# Mutating a nanobody against an Immunity MXAN-0049 domain protein

The nanobody covered a mixed surface of strands, loops and a short stretch of helix, where exposed aromatic and aliphatic side chains lay among polar and charged ones. That surface belonged to the Immunity MXAN-0049 protein domain-containing protein from Eubacteriales.

Target sequence: MKYYKLIYDYENDDDFIGSLAKETFGVDQYDVTKGELVKGWNDNISFIYNPDEGNVYSDYLSNNYGWFTVSKKFQQEMKEVVQNSVQYLPIKIINSKNNGEELNYKVANVITVIDALDLDNSVYDIFELDDEKIFSVEKYALKKNIVDGYNIFKLKDDTIPIFVSEKFKNIIDNSKMTGFRFLEVRVV

Starting nanobody: QVQLQESGGGLVQPGGSLRLSCAASGFKISYFYMYWVRQAPEKGLEWVSTISPNGKNTYYKDSVKGRFTVSRDNAKNTLYLQMNSLKPEDAAQYYCAASNFFTLSYFEYRGQGTQVTVSS

Structure prediction before any mutation:
């Protein structure tokens, strides 16, 4: 089975809404990237957009926090394939011109973390910043025997990117959901 | 097709100046933190500078502060690095990169690099 790194589709987003964090009640950009269940979420967390810069809702909604923010259609259609791997966190999307609120979008916090990174078969860089080494993987290789049976997950020790199965991708494509791009990764 | 393409490298004498450009195609840099990193022969990658998506915040490695200036033109979809008072230790392949995150551990896009050579 093929596996993919999931990203927002920046290449085909000319009319799509790009949103900016407005009020997060102290939630940091990275609190939703750790692969951990978020506790104490405030349902009034909000993002705002300028409709003159984009006015079409996509199923993966772009934002300056890089959060995996998804439509109600995604939430309904993907239920069986994501199962317990995703915690959904409500947000408000606000139109800056009329203060209208869209309430059906949620952050899909991926909480399934697996030790599937095959660093020896990956292409990566190491940055030294002060007395710290920072790994940055350019081309991912994943361990076949570990990823088998998972449909959406994050990697232990590298929890920003989201990885998905071909099964996941096929549902997105067949449902014609917008805003998704899939970059195939090596499975060794 | 998404691409980051650096240009403006070359050969310069110590104390000279160069201006690097990084042109993006296939995506809008306005959503991204933009980075300059560099690599000298047989050395690891070294962070040089970062600029926030709206351009209001700039960050520099200590050894280049006051000599290098990062800037961006979101309307032209281009990132710049003005390098003044160049030293032999600044000679490297220079790369630009883009991330939604303020981190060196994750980049959405990476450039192909441009060479800066400093010699007398």
């Amino acid at each position: 089975m093929k596996y993919y790194k999931l990203i927002y589709d920046y290449e085909n987003d000319d009319d799509f809404i790009g949103s900016l964090a407005k009020e997060t009640f102290g939630v940091d950009q990275y609190d939703v990237t750790k692969g951990e269940l978020v506790k104490g979420w405030n349902d009034n967390i909000s993002f705002i957009y300028n409709p003159d810069e984009g006015n079409v809702y996509s199923d993966y909604l772009s934002n300056n926090y890089g959060w995996f923010t998804v439509s109600k259609k995604f939430q309904q259609e993907m239920k069986e394939v994501v199962q317990n791997s995703v915690q959904y966190l409500p947000i408000k999307i606000i139109n800056s011109k009329n203060n209208g609120e869209e309430l059906n979008y949620k952050v899909a916090n991926v909480i399934t973390v697996i030790d599937a990174l095959d660093l020896d078969n990956s292409v990566y860089d190491i940055f030294e910043l002060d007395d710290e080494k920072i790994f940055s993987v350019e081309k991912y290789a994943l361990k076949k025997n570990i990823v088998d049976g998972y449909n959406i997950f994050k990697l232990k020790d590298d929890t920003i990117p989201i990885f998905v199965s071909e099964k996941f991708k096929n549902i997105i494509d067949n449902s014609k959901m917008t805003g998704f791009r899939f970059l195939e990764v090596r499975v060794v | 097709q998404v691409q980051l393409q650096e240009s403006g490298g070359g050969l310069v004498q110590p104390g000279g100046s160069l201006r690097l450009s990084c042109a993006a195609s296939g995506f809008k840099i306005s959503y991204f933190y933009m980075y300059w990193v560099r690599q000298a022969p047989e050395k690891g990658l070294e962070w040089v500078s970062t600029i926030s998506p709206n351009g209001k915040n700039t960050y520099y490695k200590d050894s280049v502060k006051g000599r290098f200036t990062v800037s961006r033109d979101n309307a032209k979809n281009t990132l710049y690095l003005q390098m003044n008072s160049l030293k032999p230790e600044d000679a490297a392949q220079y790369y630009c990169a883009a991330s939604n995150f303020f981190t060196l551990s994750y980049f959405e896009y990476r450039g192909q690099g441009t060479q800066v050579t400093v010699s007398s």

Every structure and binding effect described here was predicted by computer, not measured. Residues are numbered sequentially along each chain, not by an antibody scheme. Each round mutated the running best and was compared with it.

## Round 1: F101N and F102Y

In the binder's CDR3, Phe101 lay against target Gln29, Tyr30, Thr33, Gly66 and Ile160, while binder Phe102 made a backbone hydrogen bond to Tyr30. The variant came out far behind in the prediction. It had no reliable placement, plausibly because asparagine could not fill the space of the ring at 101.

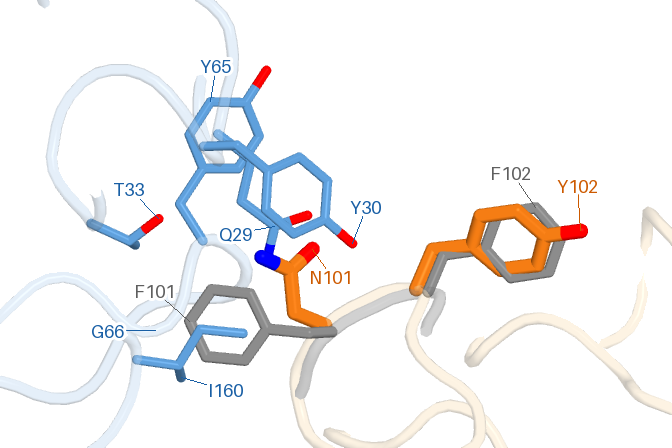
F101N and F102Y overlaid on the earlier pose, old side chains gray and new ones orange, with target Gln29, Tyr30 and Ile160 in blue. Dashes in these pictures mark polar contacts in a single prediction; the discussion ignores those that don't recur across predictions.

## Round 2: F27N and F101E

Binder Phe27 touched target Tyr10, and binder Phe101 occupied the patch around Tyr30. Replacing both was predicted to diminish binding greatly. No convincing complex emerged, perhaps because burying glutamate's charge is costly.

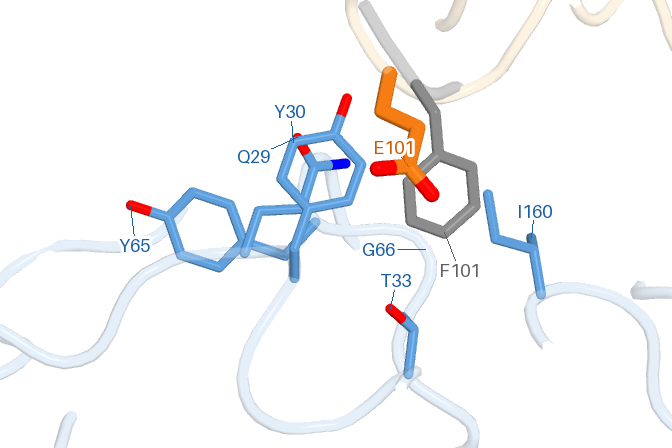
F101E overlaid on the earlier pose, near target Tyr30, Thr33 and Ile160.

## Round 3: F32I, L104I and Y106G

Binder Phe32 met target Tyr10, Leu104 met target Phe127, Ile134 and Ser136, and Tyr106 met target Ile160 and Pro161. The prediction put this variant far behind. Its position was uncertain; glycine may have both removed packing and loosened CDR3.

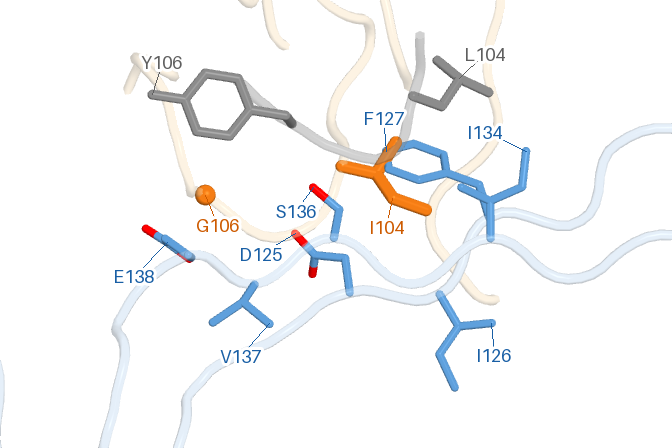
Y106G and L104I overlaid on the earlier pose, near target Phe127, Ile134 and Ser136.

## Round 4: Y31F and F107L

Tyr31 in the binder's CDR1 had no steady partner, while Phe107 rested on target Phe127. The pair was predicted to boost binding and was carried forward.

Phe31 now nestled against target Gly18, Leu20, Asn63 and Asn64, and Leu107 kept the Phe127 contact. Binder Val2 gained a backbone hydrogen bond to target Glu11. Shedding the hydroxyl probably let ring 31 settle in without burying a polar group, although neither mutation was tested alone.

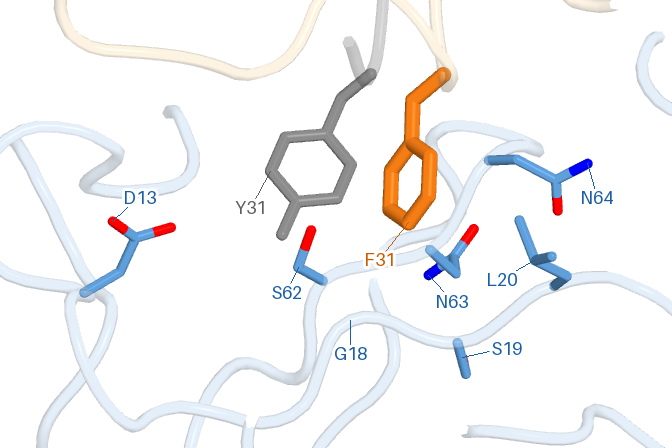
Y31F beside target Gly18, Leu20, Asn63 and Asn64.

## Round 5: F31S and L104F

Binder Phe31 held its new site, and Leu104 touched target Phe127, Leu129, Ile134 and Ser136. This pair fell far behind in the prediction. Phe104 kept leucine's contacts, but Ser31 only grazed target Asn64, suggesting that the missing ring mattered, despite a new hydrogen bond from binder Asn100 to target Tyr10.

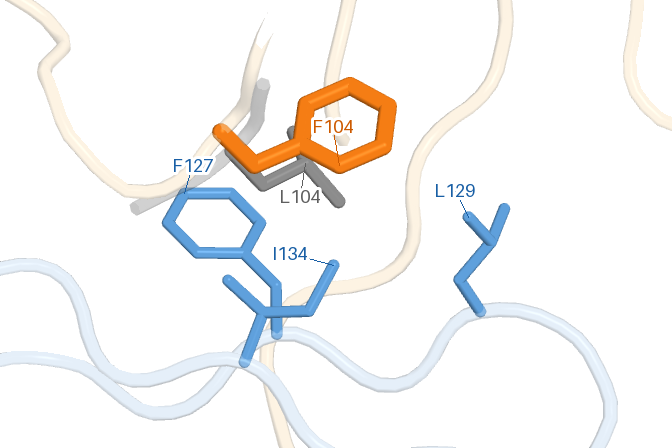
L104F beside target Phe127, Leu129 and Ile134.

## Round 6: F32D and Y106N

Binder Phe32 leaned on target Tyr10, and Tyr106 on target Lys5, Ile160 and Pro161. Predicted binding diminished sharply. No dependable pose remained, possibly because small polar groups could not replace two broad rings.

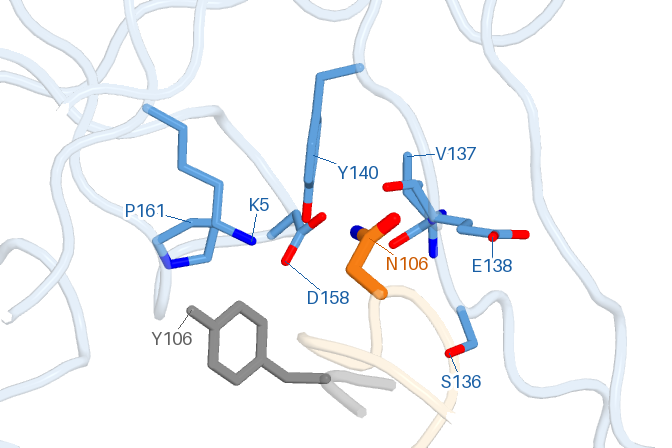
Y106N overlaid on the earlier pose, near target Lys5 and Pro161.

## Round 7: G26M and F101T

Binder Gly26 brushed target Tyr10 and Glu11, while Phe101 contacted target Gln29, Thr33, Gly66 and Ile160. The variant came out far behind in the prediction and could not be placed reliably. Threonine may have been too short, or methionine too bulky.

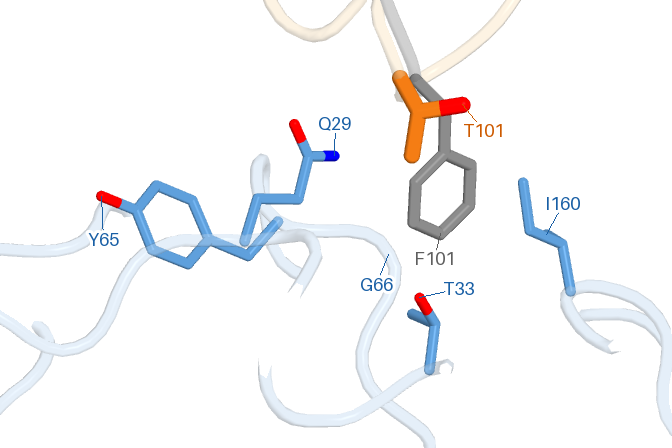
F101T overlaid on the earlier pose, near target Gln29, Thr33 and Ile160.

## Round 8: F32I, F101I and Y106F

Binder Phe32 touched target Tyr10, while binder Phe101 and Tyr106 shared target Ile160. These mutations were predicted to diminish binding greatly.

The nanobody shifted: Ile101 moved onto target Asn64, which Ile32 only skimmed, and Phe106 met target Ile134, Ser136 and Ile160. Binder Phe27 lost target Tyr10. Branched isoleucine perhaps could not anchor the loops as flat rings had.

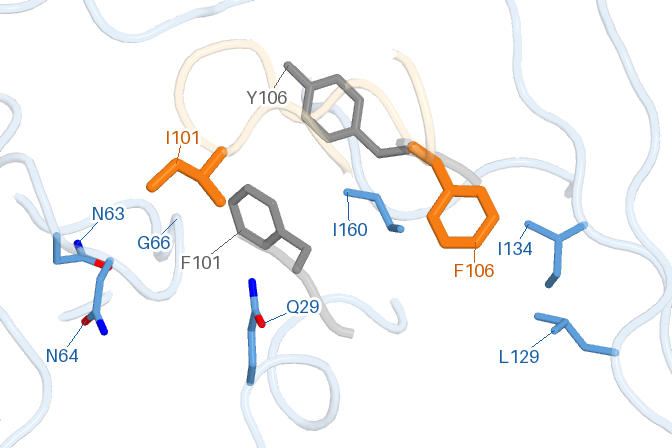
F101I and Y106F near target Asn64, Ile134 and Ile160, with the old binder overlaid on the new pose.

## Round 9: F101W, L107Q and Y109W

Binder Phe101 sat by target Gln29, Leu107 on target Phe127, and Tyr109 on target Tyr10. In the prediction, the trio landed far behind. Both tryptophans kept their sites, but Gln107 left Phe127 for target Glu138, and binder Arg110 lost a hydrogen bond to target Ser136. Poorer cover of Phe127 may have contributed.

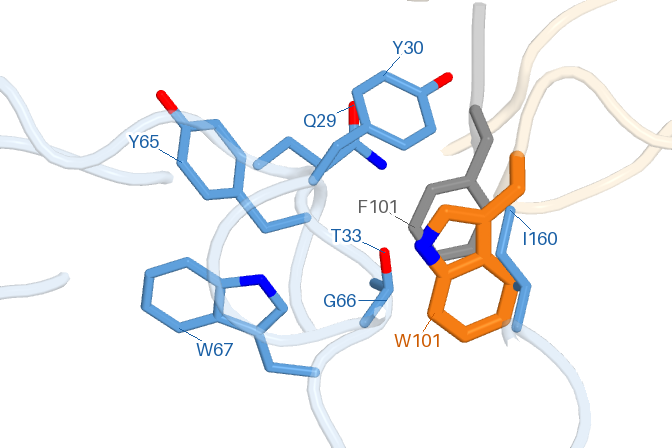
F101W beside target Gln29, Tyr30, Thr33 and Ile160.

## Round 10: N100H and Y106D

Binder Asn100 contacted target Gln29 and Gly66, and Tyr106 spanned target Lys5, Ile160 and Pro161. The pair came out behind in the prediction. His100 added a hydrogen bond to target Tyr10 and contact with Asn64, whereas binder Asp106 retained only Ile160. The lost ring probably outweighed those gains.

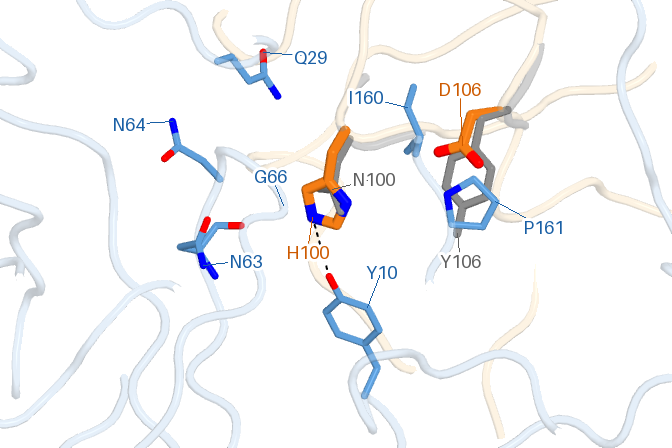
N100H and Y106D beside target Tyr10, Asn64, Ile160 and Pro161.

## Round 11: G26V and L104T

Binder Gly26 lay near target Tyr10 and Glu11, and Leu104 among target Phe127, Leu129 and Ile134. A large drop in binding was predicted. No trustworthy pose resulted; short, polar threonine plausibly suited that greasy patch poorly, and valine may have strained CDR1.

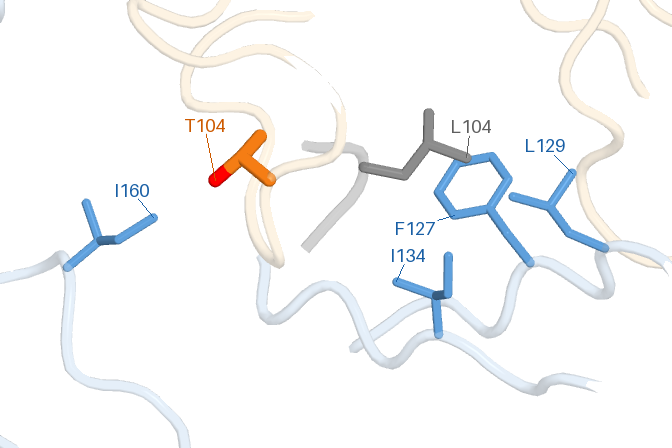
L104T overlaid on the earlier pose, near target Phe127, Leu129 and Ile134.

## Round 12: L104Y and L107Q

Both binder leucines pressed against target Phe127. Their replacement was predicted to diminish binding severely. The complex was poorly defined, perhaps because two polar groups now faced a nonpolar surface.

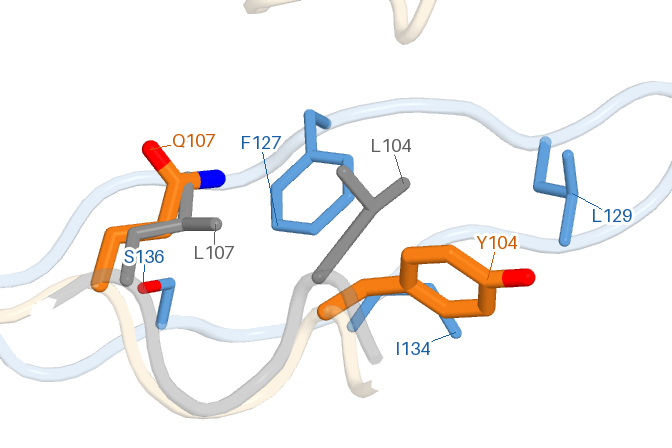
L104Y and L107Q with target Phe127, Leu129, Ile134 and Ser136.

## Round 13: F102D and E108D

In the running best, Phe102 had no stable contact and Glu108 only grazed target Ile7. The variant came out ahead in the prediction and became the running best.

Asp102 made a backbone hydrogen bond to target Tyr30, while Asp108 had no steady partner. Binder Trp47 and Asn100 gained hydrogen bonds to target Glu128 and Tyr10, respectively, although binder Leu104 lost target Ile134 and binder Asp62 neared the like-charged target Asp130. Trading an idle hydrophobic ring for a water-friendly group may have helped the loop settle.

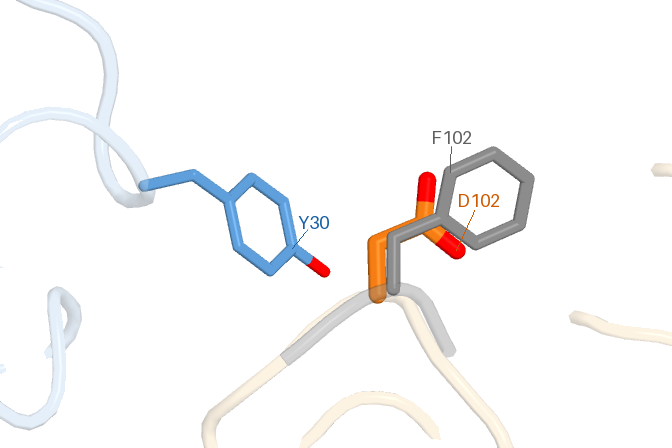
F102D beside target Tyr30.

## Round 14: N54D, K56G and N100P

Asn54 and Lys56 in the binder's CDR2 had no lasting contacts. Asn100 hydrogen-bonded to target Tyr10 and Gln29 and touched Gly66. Together the mutations were predicted to boost binding, and all were kept.

Pro100 retained only the backbone bond to Gln29. Binder Asp102 gained its own backbone bond to that residue, and Asp108 formed a salt bridge with target Lys5. Proline may have stiffened CDR3 in a useful shape. Positions 54 and 56 still lacked partners, so contacts did not explain any part they played.

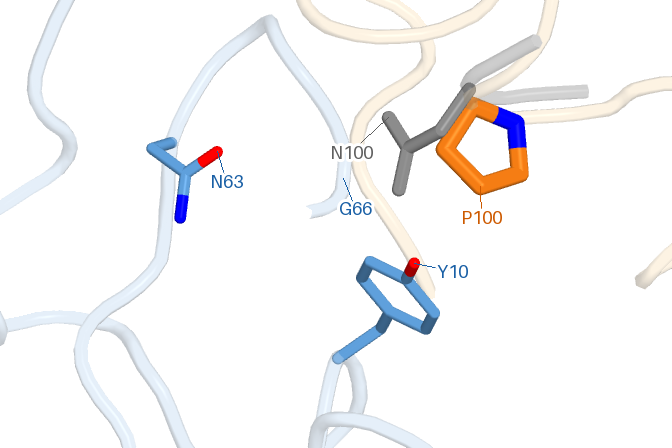
N100P beside target Tyr10, Asn63 and Gly66.

## Round 15: L104F, S105H and D108E

Binder Leu104 contacted target Phe127 and Ser136, Ser105 skimmed the target around Ile134 and Asp158, and Asp108 paired with target Lys5. The prediction left this variant far behind.

Phe104 and His105 both reached Ile134, and Glu108 kept the salt bridge. However, framework Trp47, Lys61 and Asp62 lost bonds to target Glu128 and Asp130. Added bulk may have levered the framework away.

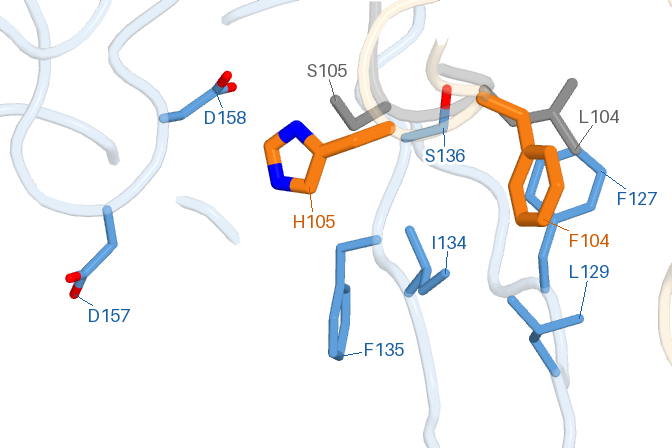
L104F and S105H beside target Phe127, Leu129 and Ile134.

## Round 16: F31L, T103L and L104M

Binder Phe31 touched target Gly18, Leu20 and Ser62 through Asn64, Thr103 held target Tyr30, and Leu104 met target Phe127 and Ser136. Predicted binding diminished steeply. Leu31 lost Leu20 and Asn63, while Leu103 and Met104 lost backbone hydrogen bonds to Tyr30 and Ser136, respectively. Both loops probably fitted less closely.

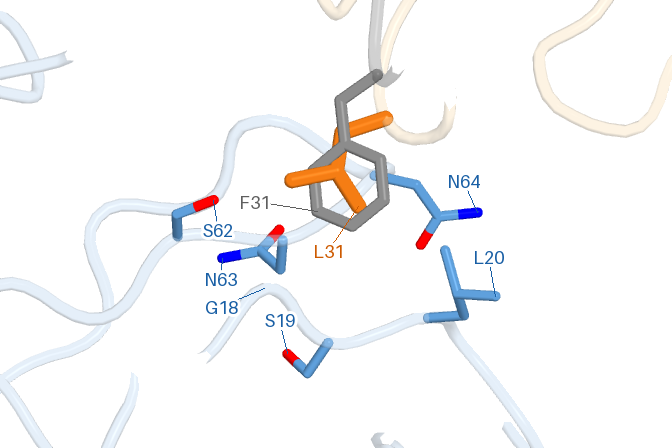
F31L beside target Gly18, Leu20, Ser62 and Asn64.

## Round 17: F31Y, L107M and D108H

Binder Phe31 filled the site by target Leu20, Leu107 covered target Phe127, and Asp108 bridged to target Lys5. This combination came out far behind in the prediction.

Tyr31 kept only target Gly18, hydrogen-bonding to its backbone. Met107 left Phe127, and His108 traded the salt bridge for contact with target Ile7 and Tyr10. The hydroxyl plausibly kept ring 31 from seating, though any of these losses could have mattered.

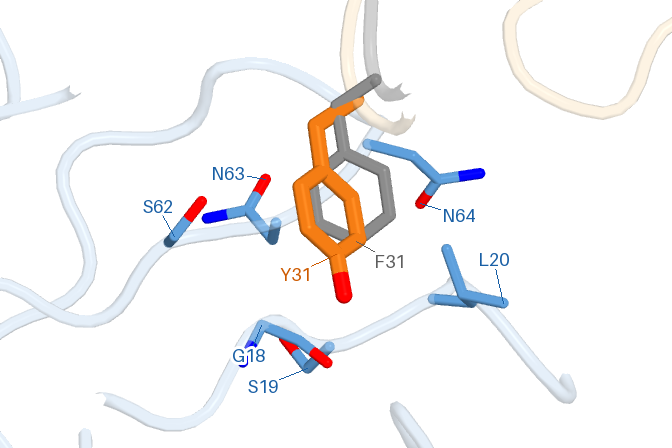
F31Y beside target Gly18, Leu20 and Asn64.

## The resulting design

The overall best came from round 14 and carried Y31F, N54D, K56G, N100P, F102D, F107L and E108D. It came out far ahead of the starting nanobody in the prediction, with a confidently modelled interface.

Final nanobody: QVQLQESGGGLVQPGGSLRLSCAASGFKISFFYMYWVRQAPEKGLEWVSTISPDGGNTYYKDSVKGRFTVSRDNAKNTLYLQMNSLKPEDAAQYYCAASPFDTLSYLDYRGQGTQVTVSS

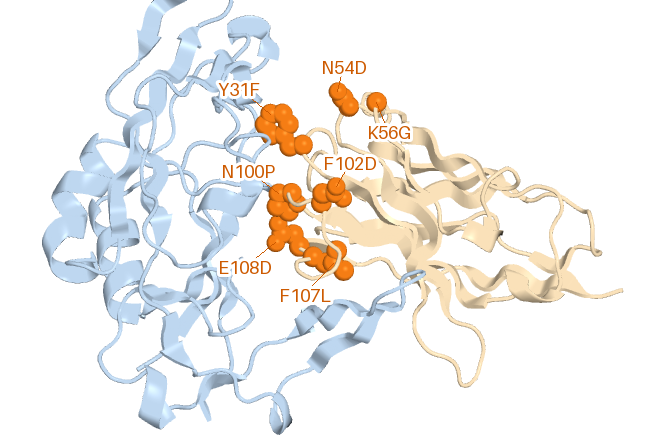
The final complex, with the target pale blue, the binder pale orange and the mutated side chains as orange spheres.

## What this target wants from a binder

Mutations always came in groups, so preferences at single positions are inferences. The predictions favored phenylalanine at binder position 31, against target Gly18, Leu20 and Ser62 through Asn64, and at 101, beside target Gln29, Tyr30 and Ile160. They also favored Tyr106 over target Pro161, rings at 32 and 109 around target Tyr10, and leucines at 104 and 107 on target Phe127.

Around this core, the favored binder had Pro100, Asp102 and Thr103 making backbone bonds to the target helix. Its Asp108, Arg110 and Lys61 formed salt bridges with target Lys5, Asp125 and Asp130, respectively.

The predictions disfavored variants with small or polar replacements at 101 or 106, a hydroxyl or no ring at 31, or glutamine or methionine at 107. Every variant that replaced Phe101 or Leu104 fell far behind, even when a larger ring preserved the local contacts.